# Substitutions in a minibinder against an RNA-binding S4 domain-containing protein

The target was an RNA-binding S4 domain-containing protein from Atribacterota.

Target sequence: MRLDKYLKVTKLIKRRTQAQIACKNNRVYLNSHIAKPSSMVKVGDEIKIVSPVMMLRVKVLQIPVNNQYSDDFFDVIEQKKLEAE

Starting binder sequence: MEELIERIFRIVERAYERLMALIEKYKDDPSMAEALERLVDRFERILDRLMGRIRRVARKEKDPEIKKKLKDLAERIDDKETEAVTLYIEIFQ

In silico complex, binder last:
Amino acid sequence: MRLDKYLKVTKLIKRRTQAQIACKNNRVYLNSHIAKPSSMVKVGDEIKIVSPVMMLRVKVLQIPVNNQYSDDFFDVIEQKKLEAE
Amino acid sequence: MEELIERIFRIVERAYERLMALIEKYKDDPSMAEALERLVDRFERILDRLMGRIRRVARKEKDPEIKKKLKDLAERIDDKETEAVTLYIEIFQ
């Protein structure tokens, strides 16, 4: 599944435009490499999303079928605030 | 049902083509970027709602051939959404 679709369907990033902008701004990593919106996501992959205030890292557990929502699409490995100085 | 499915896709395709023509027309005009962003966002939101309705109808459909055509319609619409967003981002972002 395309990364931008995965992010949208799993609600990690609500909109495709926002997911593509995040990728273009080097804020999304797939298996520790900066990812493109067209990067293919598979079970076992790690996705990292970085903003100025937060980092979220998840492990892919399932690829969505028919755009159904589930609580079991991914596991949150790490989540931290980045603004602490 | 088949005729309705193809009519729905033709409406989506015409809306897509009009949006692409506007993006191409104003691709070199930075003052239009915000207005075109709003149009692309509106297009995405409308198509998301339409795909949601199509998938709900497909879930209730008993004829497996029609059910497959409804699921295929939703995927064809998603492709048009992807194409529109990608083009806008490539030109203005």

All structures and outcomes were computed rather than measured, with each effect judged by comparing how the predicted interfaces scored.

## Round 1: tyrosine in place of Glu44, histidine in place of Arg55

Tyrosine in place of Glu44, with histidine in place of Arg55, scored far below the starting binder, which remained the running best. Both positions lay on the binder's second helix. Glu44 had formed a salt bridge with target Lys8, packed against Arg15 and Arg16, and hydrogen-bonded to Thr17 and the Arg16 backbone. Arg55 had rested against target Asn67.

The variant could not be placed reliably on the target. A bulky, neutral ring probably suited this cationic site poorly, although either substitution could have contributed.

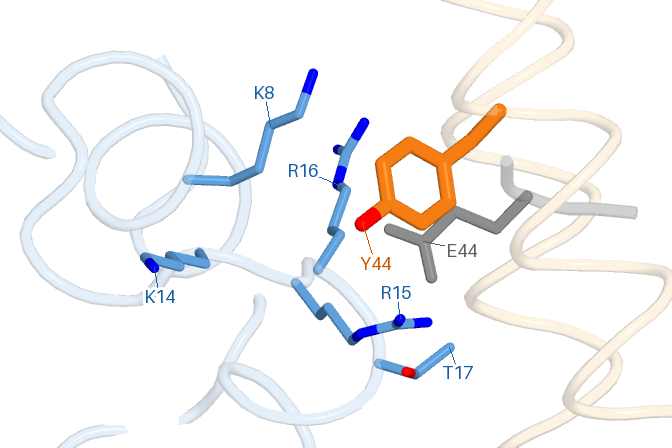
Tyrosine in place of Glu44 near target Lys8, Arg15, Arg16 and Thr17, with the old side chain gray, the new one orange and target residues blue. The close-ups each come from a single predicted structure, whose polar contacts are dashed; only those that persist from model to model count as bonds in the text.

## Round 2: tyrosine in place of Asp41, aspartate in place of Gln93

With tyrosine in place of Asp41 and aspartate in place of Gln93, the design scored far below the running best. Asp41, on the second helix, had only grazed target Arg15 and Thr17. Gln93, at the binder's tail, had lain against target Ile21 and made a backbone hydrogen bond to Lys24. No dependable binding arrangement emerged, perhaps because the ring crowded the interface or the new charge sat badly beside a hydrophobic side chain.

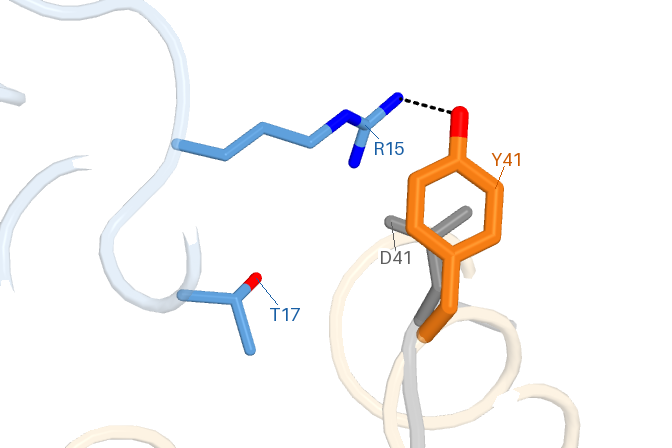
Tyrosine in place of Asp41, beside target Arg15 and Thr17.

## Round 3: tyrosine in place of Lys71

Tyrosine in place of Lys71 scored above the starting design and became the running best. On the binder's third helix, the lysine had scarcely reached target Asn66. The tyrosine packed against that loop residue and hydrogen-bonded to target Gln68. As the only substitution, it earned the credit, probably because its ring offered a broad packing surface tipped with a polar hydroxyl.

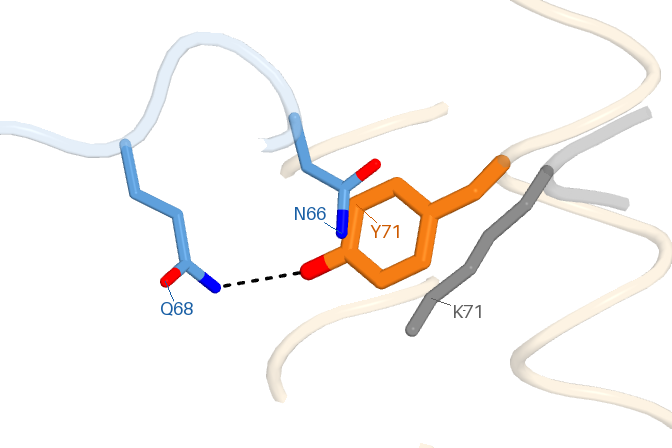
Tyrosine in place of Lys71, with target Asn66 and Gln68.

## Round 4: histidine in place of Tyr71, glutamine in place of Glu75

A variant with histidine in place of Tyr71 and glutamine in place of Glu75 scored below the running best, so Tyr71 stayed. The smaller histidine only brushed target Asn66 and lacked the bond to Gln68. One helical turn away, glutamine gave up the salt bridge to target Lys5 and found no lasting partner. Binder Glu44 also lost its hydrogen bond to target Thr17, and binder Thr82 its packing against Arg16. The cost could not be divided between the substitutions.

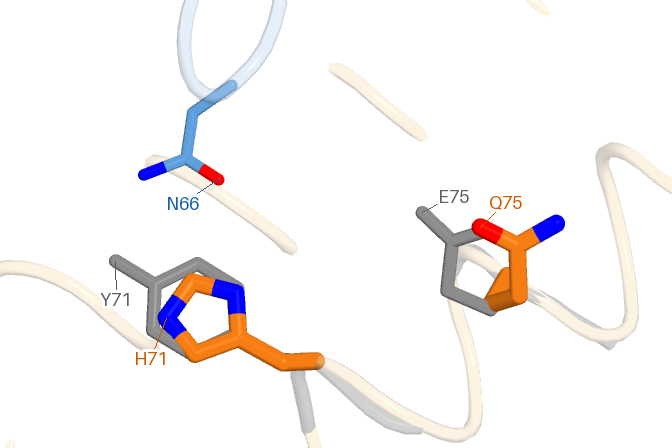
Histidine in place of Tyr71 and glutamine in place of Glu75, with target Asn66 and the old binder laid onto the new pose.

## Round 5: leucine in place of Val85, valine in place of Ile89

Leucine in place of Val85 and valine in place of Ile89 together scored far below the running best. On the third helix, Val85 had nestled against target Arg16, Thr17 and Gln20, while Ile89 had packed against target Ile21 and made a backbone hydrogen bond to Lys24. Both replacements were hydrophobic, yet the binder's placement became uncertain. The site around position 85 may have been too tight for leucine, but this pair could not establish that.

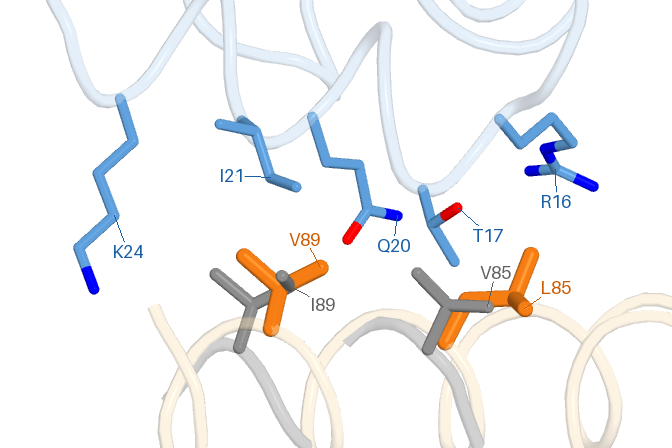
Leucine in place of Val85 and valine in place of Ile89, along target Arg16, Thr17, Gln20, Ile21 and Lys24.

## Round 6: tyrosine in place of Glu44, arginine in place of Asp78

Combining tyrosine in place of Glu44 with arginine in place of Asp78 put the score far below the running best. In that design, Glu44 had formed its salt bridge with target Arg15, and Asp78, on the third helix, had paired with target Lys5 and Arg16. The variant yielded no trustworthy complex. Removing two acids and adding a positive charge plausibly turned attraction into repulsion.

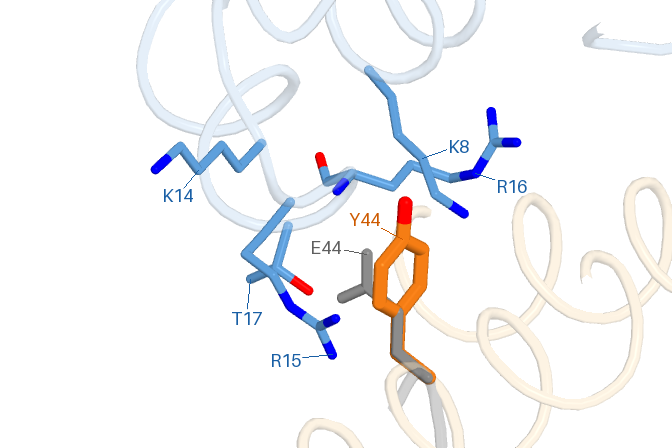
Tyrosine in place of Glu44, laid onto the earlier design's pose near target Lys8, Arg15, Arg16 and Thr17.

## Round 7: asparagine in place of Glu44, serine in place of Arg59

The binder scored below the running best with asparagine in place of Glu44 and serine in place of Arg59. Of the glutamate's many contacts, asparagine kept only a faint one with target Arg16. Serine, on the same helix, lost the arginine's marginal contact with target Gln68.

Elsewhere, binder Glu37 and Asp41 gained hydrogen bonds to target Gln18 and Thr17, respectively, while binder Thr82 lost its packing against Arg16 and Ile89 its bond to Lys24. The shorter, uncharged side chain at position 44 seemed the likelier cause of the decline.

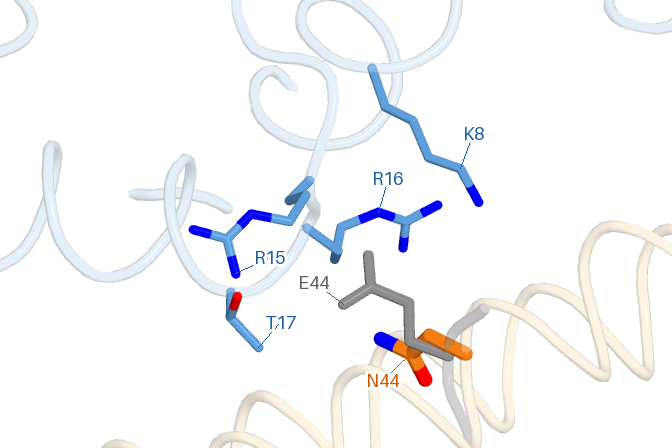
Asparagine in place of Glu44, facing target Lys8, Arg15, Arg16 and Thr17.

## Round 8: glutamate in place of Arg45, tyrosine in place of Glu81

Glutamate in place of Arg45, paired with tyrosine in place of Glu81, scored far below the running best. Binder Arg45 had pressed against target Arg15 despite their like charges, so an acid there was chemically reasonable. Glu81, on the third helix, had bridged target Lys8 and Arg16. Losing those salt bridges may have outweighed any benefit, though the predicted complex was too uncertain to show new contacts.

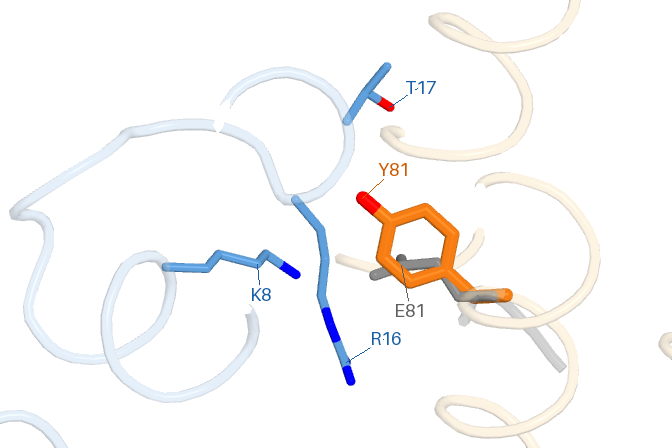
Tyrosine in place of Glu81, near target Lys8, Arg16 and Thr17.

## Round 9: asparagine in place of Arg55, lysine in place of Glu81

With asparagine in place of Arg55 and lysine in place of Glu81, the score fell far below the running best. Arg55 had packed against target Asn67 while lying near the like-charged Lys5. The new lysine brought a positive charge to where Glu81 had paired with target Lys8 and Arg16. That reversal probably helped leave the binder without a well-defined position.

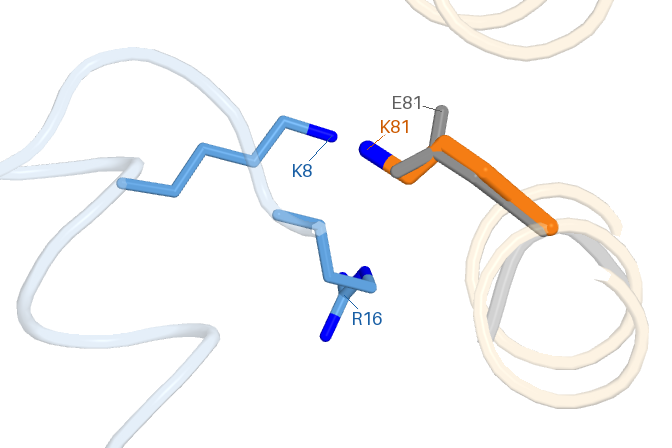
Lysine in place of Glu81, laid onto the earlier pose beside target Lys8 and Arg16.

## Round 10: tryptophan in place of Arg45, tyrosine in place of Val85

Tryptophan in place of Arg45 and tyrosine in place of Val85 scored far below the running best. Large rings now occupied one position that had faced target Arg15 and another that had fitted against target Arg16, Thr17 and Gln20. Crowding was a plausible explanation, but there was no reliable complex in which to check it.

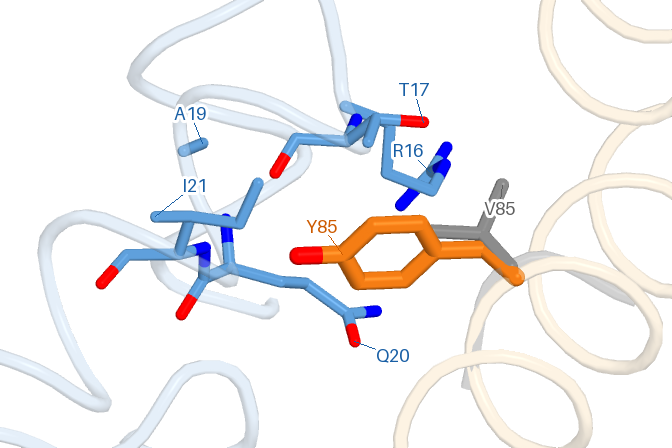
Tyrosine in place of Val85, overlaid on the earlier pose with target Arg16, Thr17, Gln20 and Ile21.

## Round 11: asparagine in place of Thr82

On its own, asparagine in place of Thr82 scored below the running best. This third-helix threonine had packed against target Arg2 and Arg16 and hydrogen-bonded to Arg16. Asparagine still lay against Arg16, but its hydrogen bond went to Arg2, against which it no longer packed. The exchange suggested that the bond to Arg16, or threonine's branched shape, was worth more than the new bond.

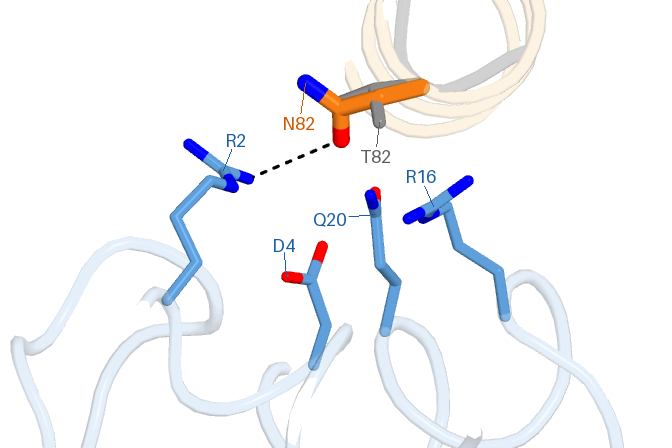
Asparagine in place of Thr82, among target Arg2, Asp4, Arg16 and Gln20.

## Round 12: leucine in place of Asp48, serine in place of Val85

The design carrying leucine in place of Asp48 and serine in place of Val85 scored far below the running best. Leucine could not supply the salt bridge that Asp48 had made from the second helix to target Lys8. Serine offered less nonpolar surface than valine for target Arg16, Thr17 and Gln20. Either loss might have explained why no convincing complex was predicted.

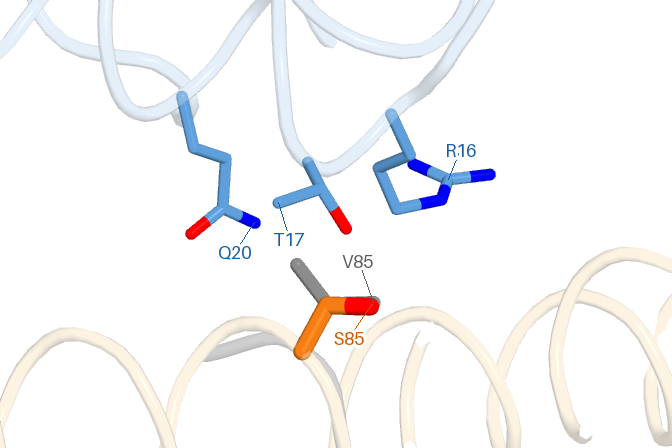
Serine in place of Val85, laid onto the earlier pose against target Arg16, Thr17 and Gln20.

## Round 13: tyrosine in place of Glu44, histidine in place of Arg59

Tyrosine in place of Glu44, this time with histidine in place of Arg59, scored far below the running best. The binder's placement was again unresolved. Arg59 had only skimmed target Gln68, whereas Glu44 had engaged target Arg15, Arg16 and Thr17. Tyrosine at position 44 had now accompanied a large drop with three different partners, which implicated it without isolating it.

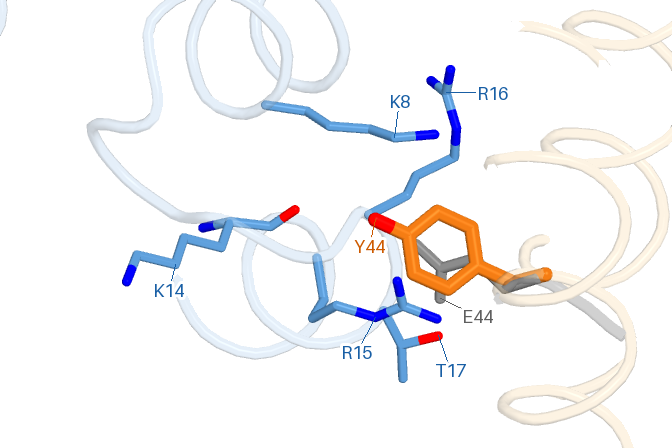
Tyrosine in place of Glu44, superimposed on the earlier pose with target Lys8, Arg15, Arg16 and Thr17.

## Round 14: leucine in place of Arg59, methionine in place of Ile89

Leucine in place of Arg59 plus methionine in place of Ile89 gave a score below the running best. Leucine, like the arginine, hardly met target Gln68. Methionine spread across target Gln20 and Ile21, but the backbone hydrogen bond to Lys24 disappeared. The wider packing may not have repaid that loss or the cost of ordering a flexible side chain.

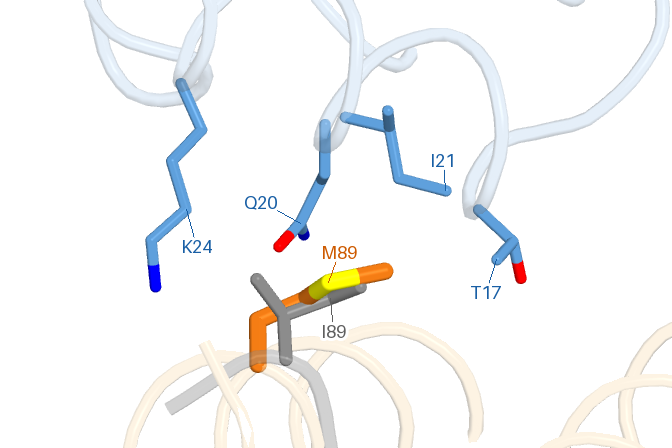
Methionine in place of Ile89, with target Thr17, Gln20, Ile21 and Lys24.

## Round 15: arginine in place of Glu44, histidine in place of Glu75

Given arginine in place of Glu44 and histidine in place of Glu75, the binder scored far below the running best. The two glutamates had formed salt bridges with target Arg15 and Lys5, respectively, and no credible docking remained after their replacement. Arginine was probably repelled by the basic residues around position 44.

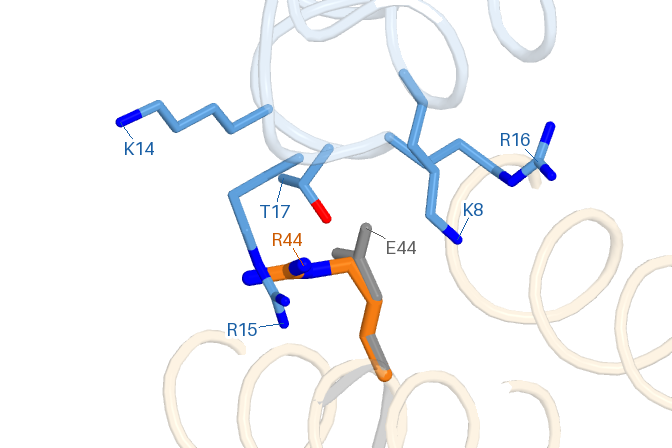
Arginine in place of Glu44, laid onto the earlier pose near target Lys8, Lys14, Arg15 and Arg16.

## Round 16: proline in place of Met51, proline in place of Val85

Proline in place of both Met51 and Val85 scored far below the running best. Met51 had made no consistent target contact, while Val85 had sat against target Arg16, Thr17 and Gln20. Proline lacks the backbone amide hydrogen that helices rely on, so distortion of the second or third helix could have explained the variant's uncertain placement.

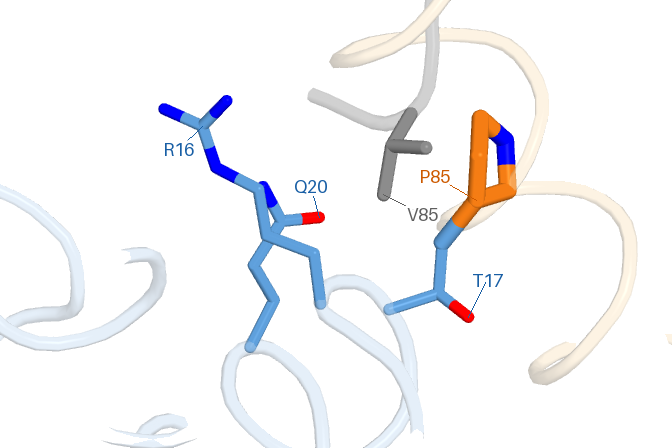
Proline in place of Val85, overlaid on the earlier pose beside target Arg16, Thr17 and Gln20.

## Round 17: histidine in place of Asp78, leucine in place of Ile89

Histidine in place of Asp78, alongside leucine in place of Ile89, sent the score far below the running best. The prediction settled on no clear binding mode. A mostly neutral histidine was unlikely to replace the salt bridges to target Lys5 and Arg16, and leucine's different branching may also have disturbed the fit at target Ile21 and Lys24.

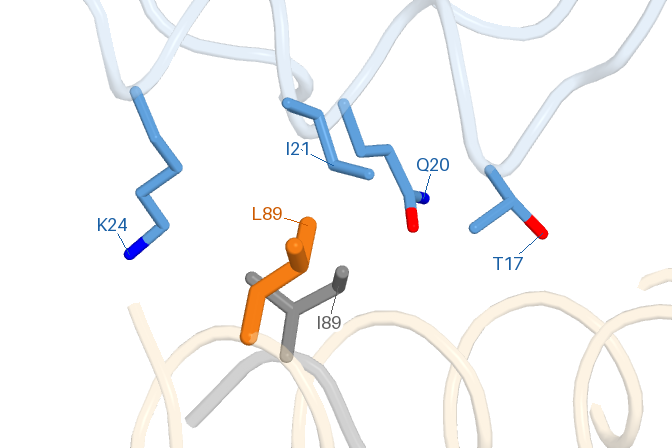
Leucine in place of Ile89, laid onto the earlier pose with target Gln20, Ile21 and Lys24.

## Round 18: valine in place of Ile89, asparagine in place of Glu90

Valine in place of Ile89 and asparagine in place of Glu90 scored above the running best, and both were carried forward with Tyr71. Valine packed against target Gln20 instead of Ile21 and preserved the backbone hydrogen bond to Lys24. Asparagine lightly touched target Lys24, whereas the glutamate had lacked a stable partner. Binder Asp41 also gained a hydrogen bond to target Thr17.

These modest shifts did not clearly explain the gain. However, valine's acceptance here pointed toward leucine at position 85 as the trouble in round 5.

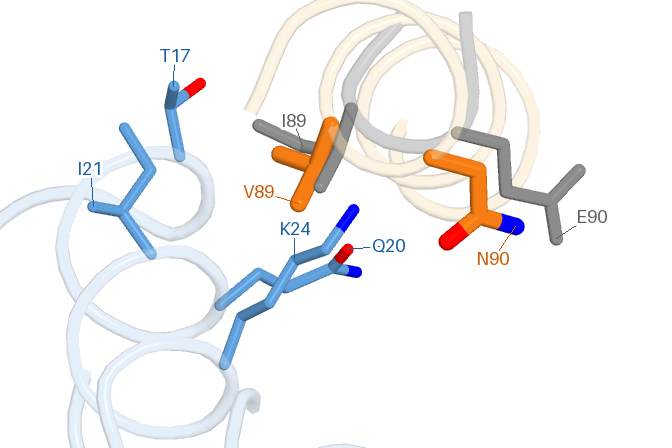
Valine in place of Ile89 and asparagine in place of Glu90, near target Gln20, Ile21 and Lys24.

## Round 19: leucine in place of Glu37, aspartate in place of Arg45

With leucine in place of Glu37 and aspartate in place of Arg45, the design scored above the running best and replaced it. On the second helix, Glu37 had only grazed target Thr17 and Ile21, whereas leucine packed against Thr17. Aspartate turned a like-charge encounter with target Arg15 into a salt bridge, and binder Asp41 gained packing against the same arginine. Both substitutions plausibly helped, though neither was tested alone. The result also suggested that round 8 had suffered mainly from losing Glu81.

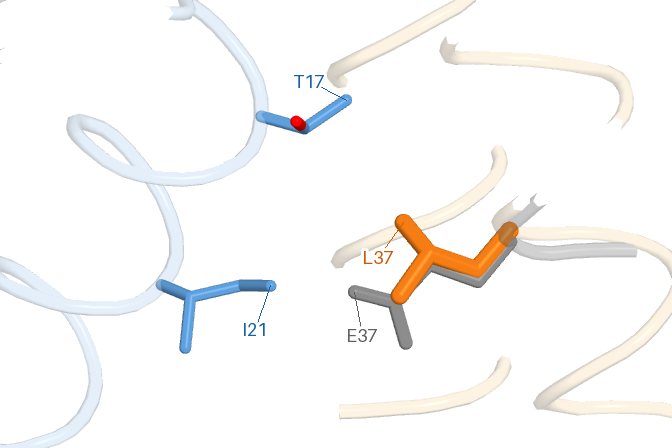
Leucine in place of Glu37, beside target Thr17 and Ile21.

## The final design

The overall best was the design from round 19, which carried the new residues Leu37, Asp45, Tyr71, Val89 and Asn90. It scored far above the start, and its interface was predicted with confidence.

Final binder sequence: MEELIERIFRIVERAYERLMALIEKYKDDPSMAEALLRLVDRFEDILDRLMGRIRRVARKEKDPEIKKKLYDLAERIDDKETEAVTLYVNIFQ

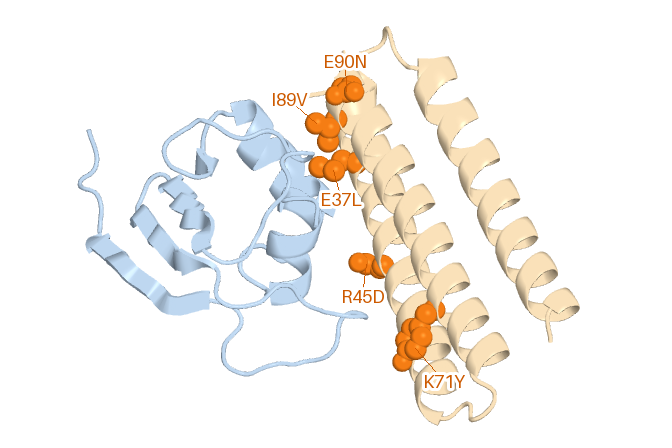
The whole final complex, with the target pale blue, the binder pale orange and the side chains that differ from the start as orange spheres.

## What the predictions favored

Above all, the predictions favored an acidic binder face opposite target Lys5, Lys8, Arg15 and Arg16. Binder Glu44, Asp45 and Asp48 supplied salt bridges from the second helix, and Glu75, Asp78 and Glu81 from the third. Binder Asp41, Thr82 and Thr86 added hydrogen bonds to target Thr17, Arg16 and Gln20, respectively, although Thr86 was never varied.

Around these charges, the preferred packing came from compact valines at binder positions 85 and 89, leucine at 37 against target Thr17, and tyrosine at 71 against target Asn66.

The predictions argued against neutralizing or reversing the salt-bridging acids, placing large rings at binder positions 41, 44, 45 or 81, replacing Val85, putting asparagine at 82, and introducing proline into the helices. Only the preferences at positions 71 and 82 rested on single substitutions, so the others remained inferences from pairs.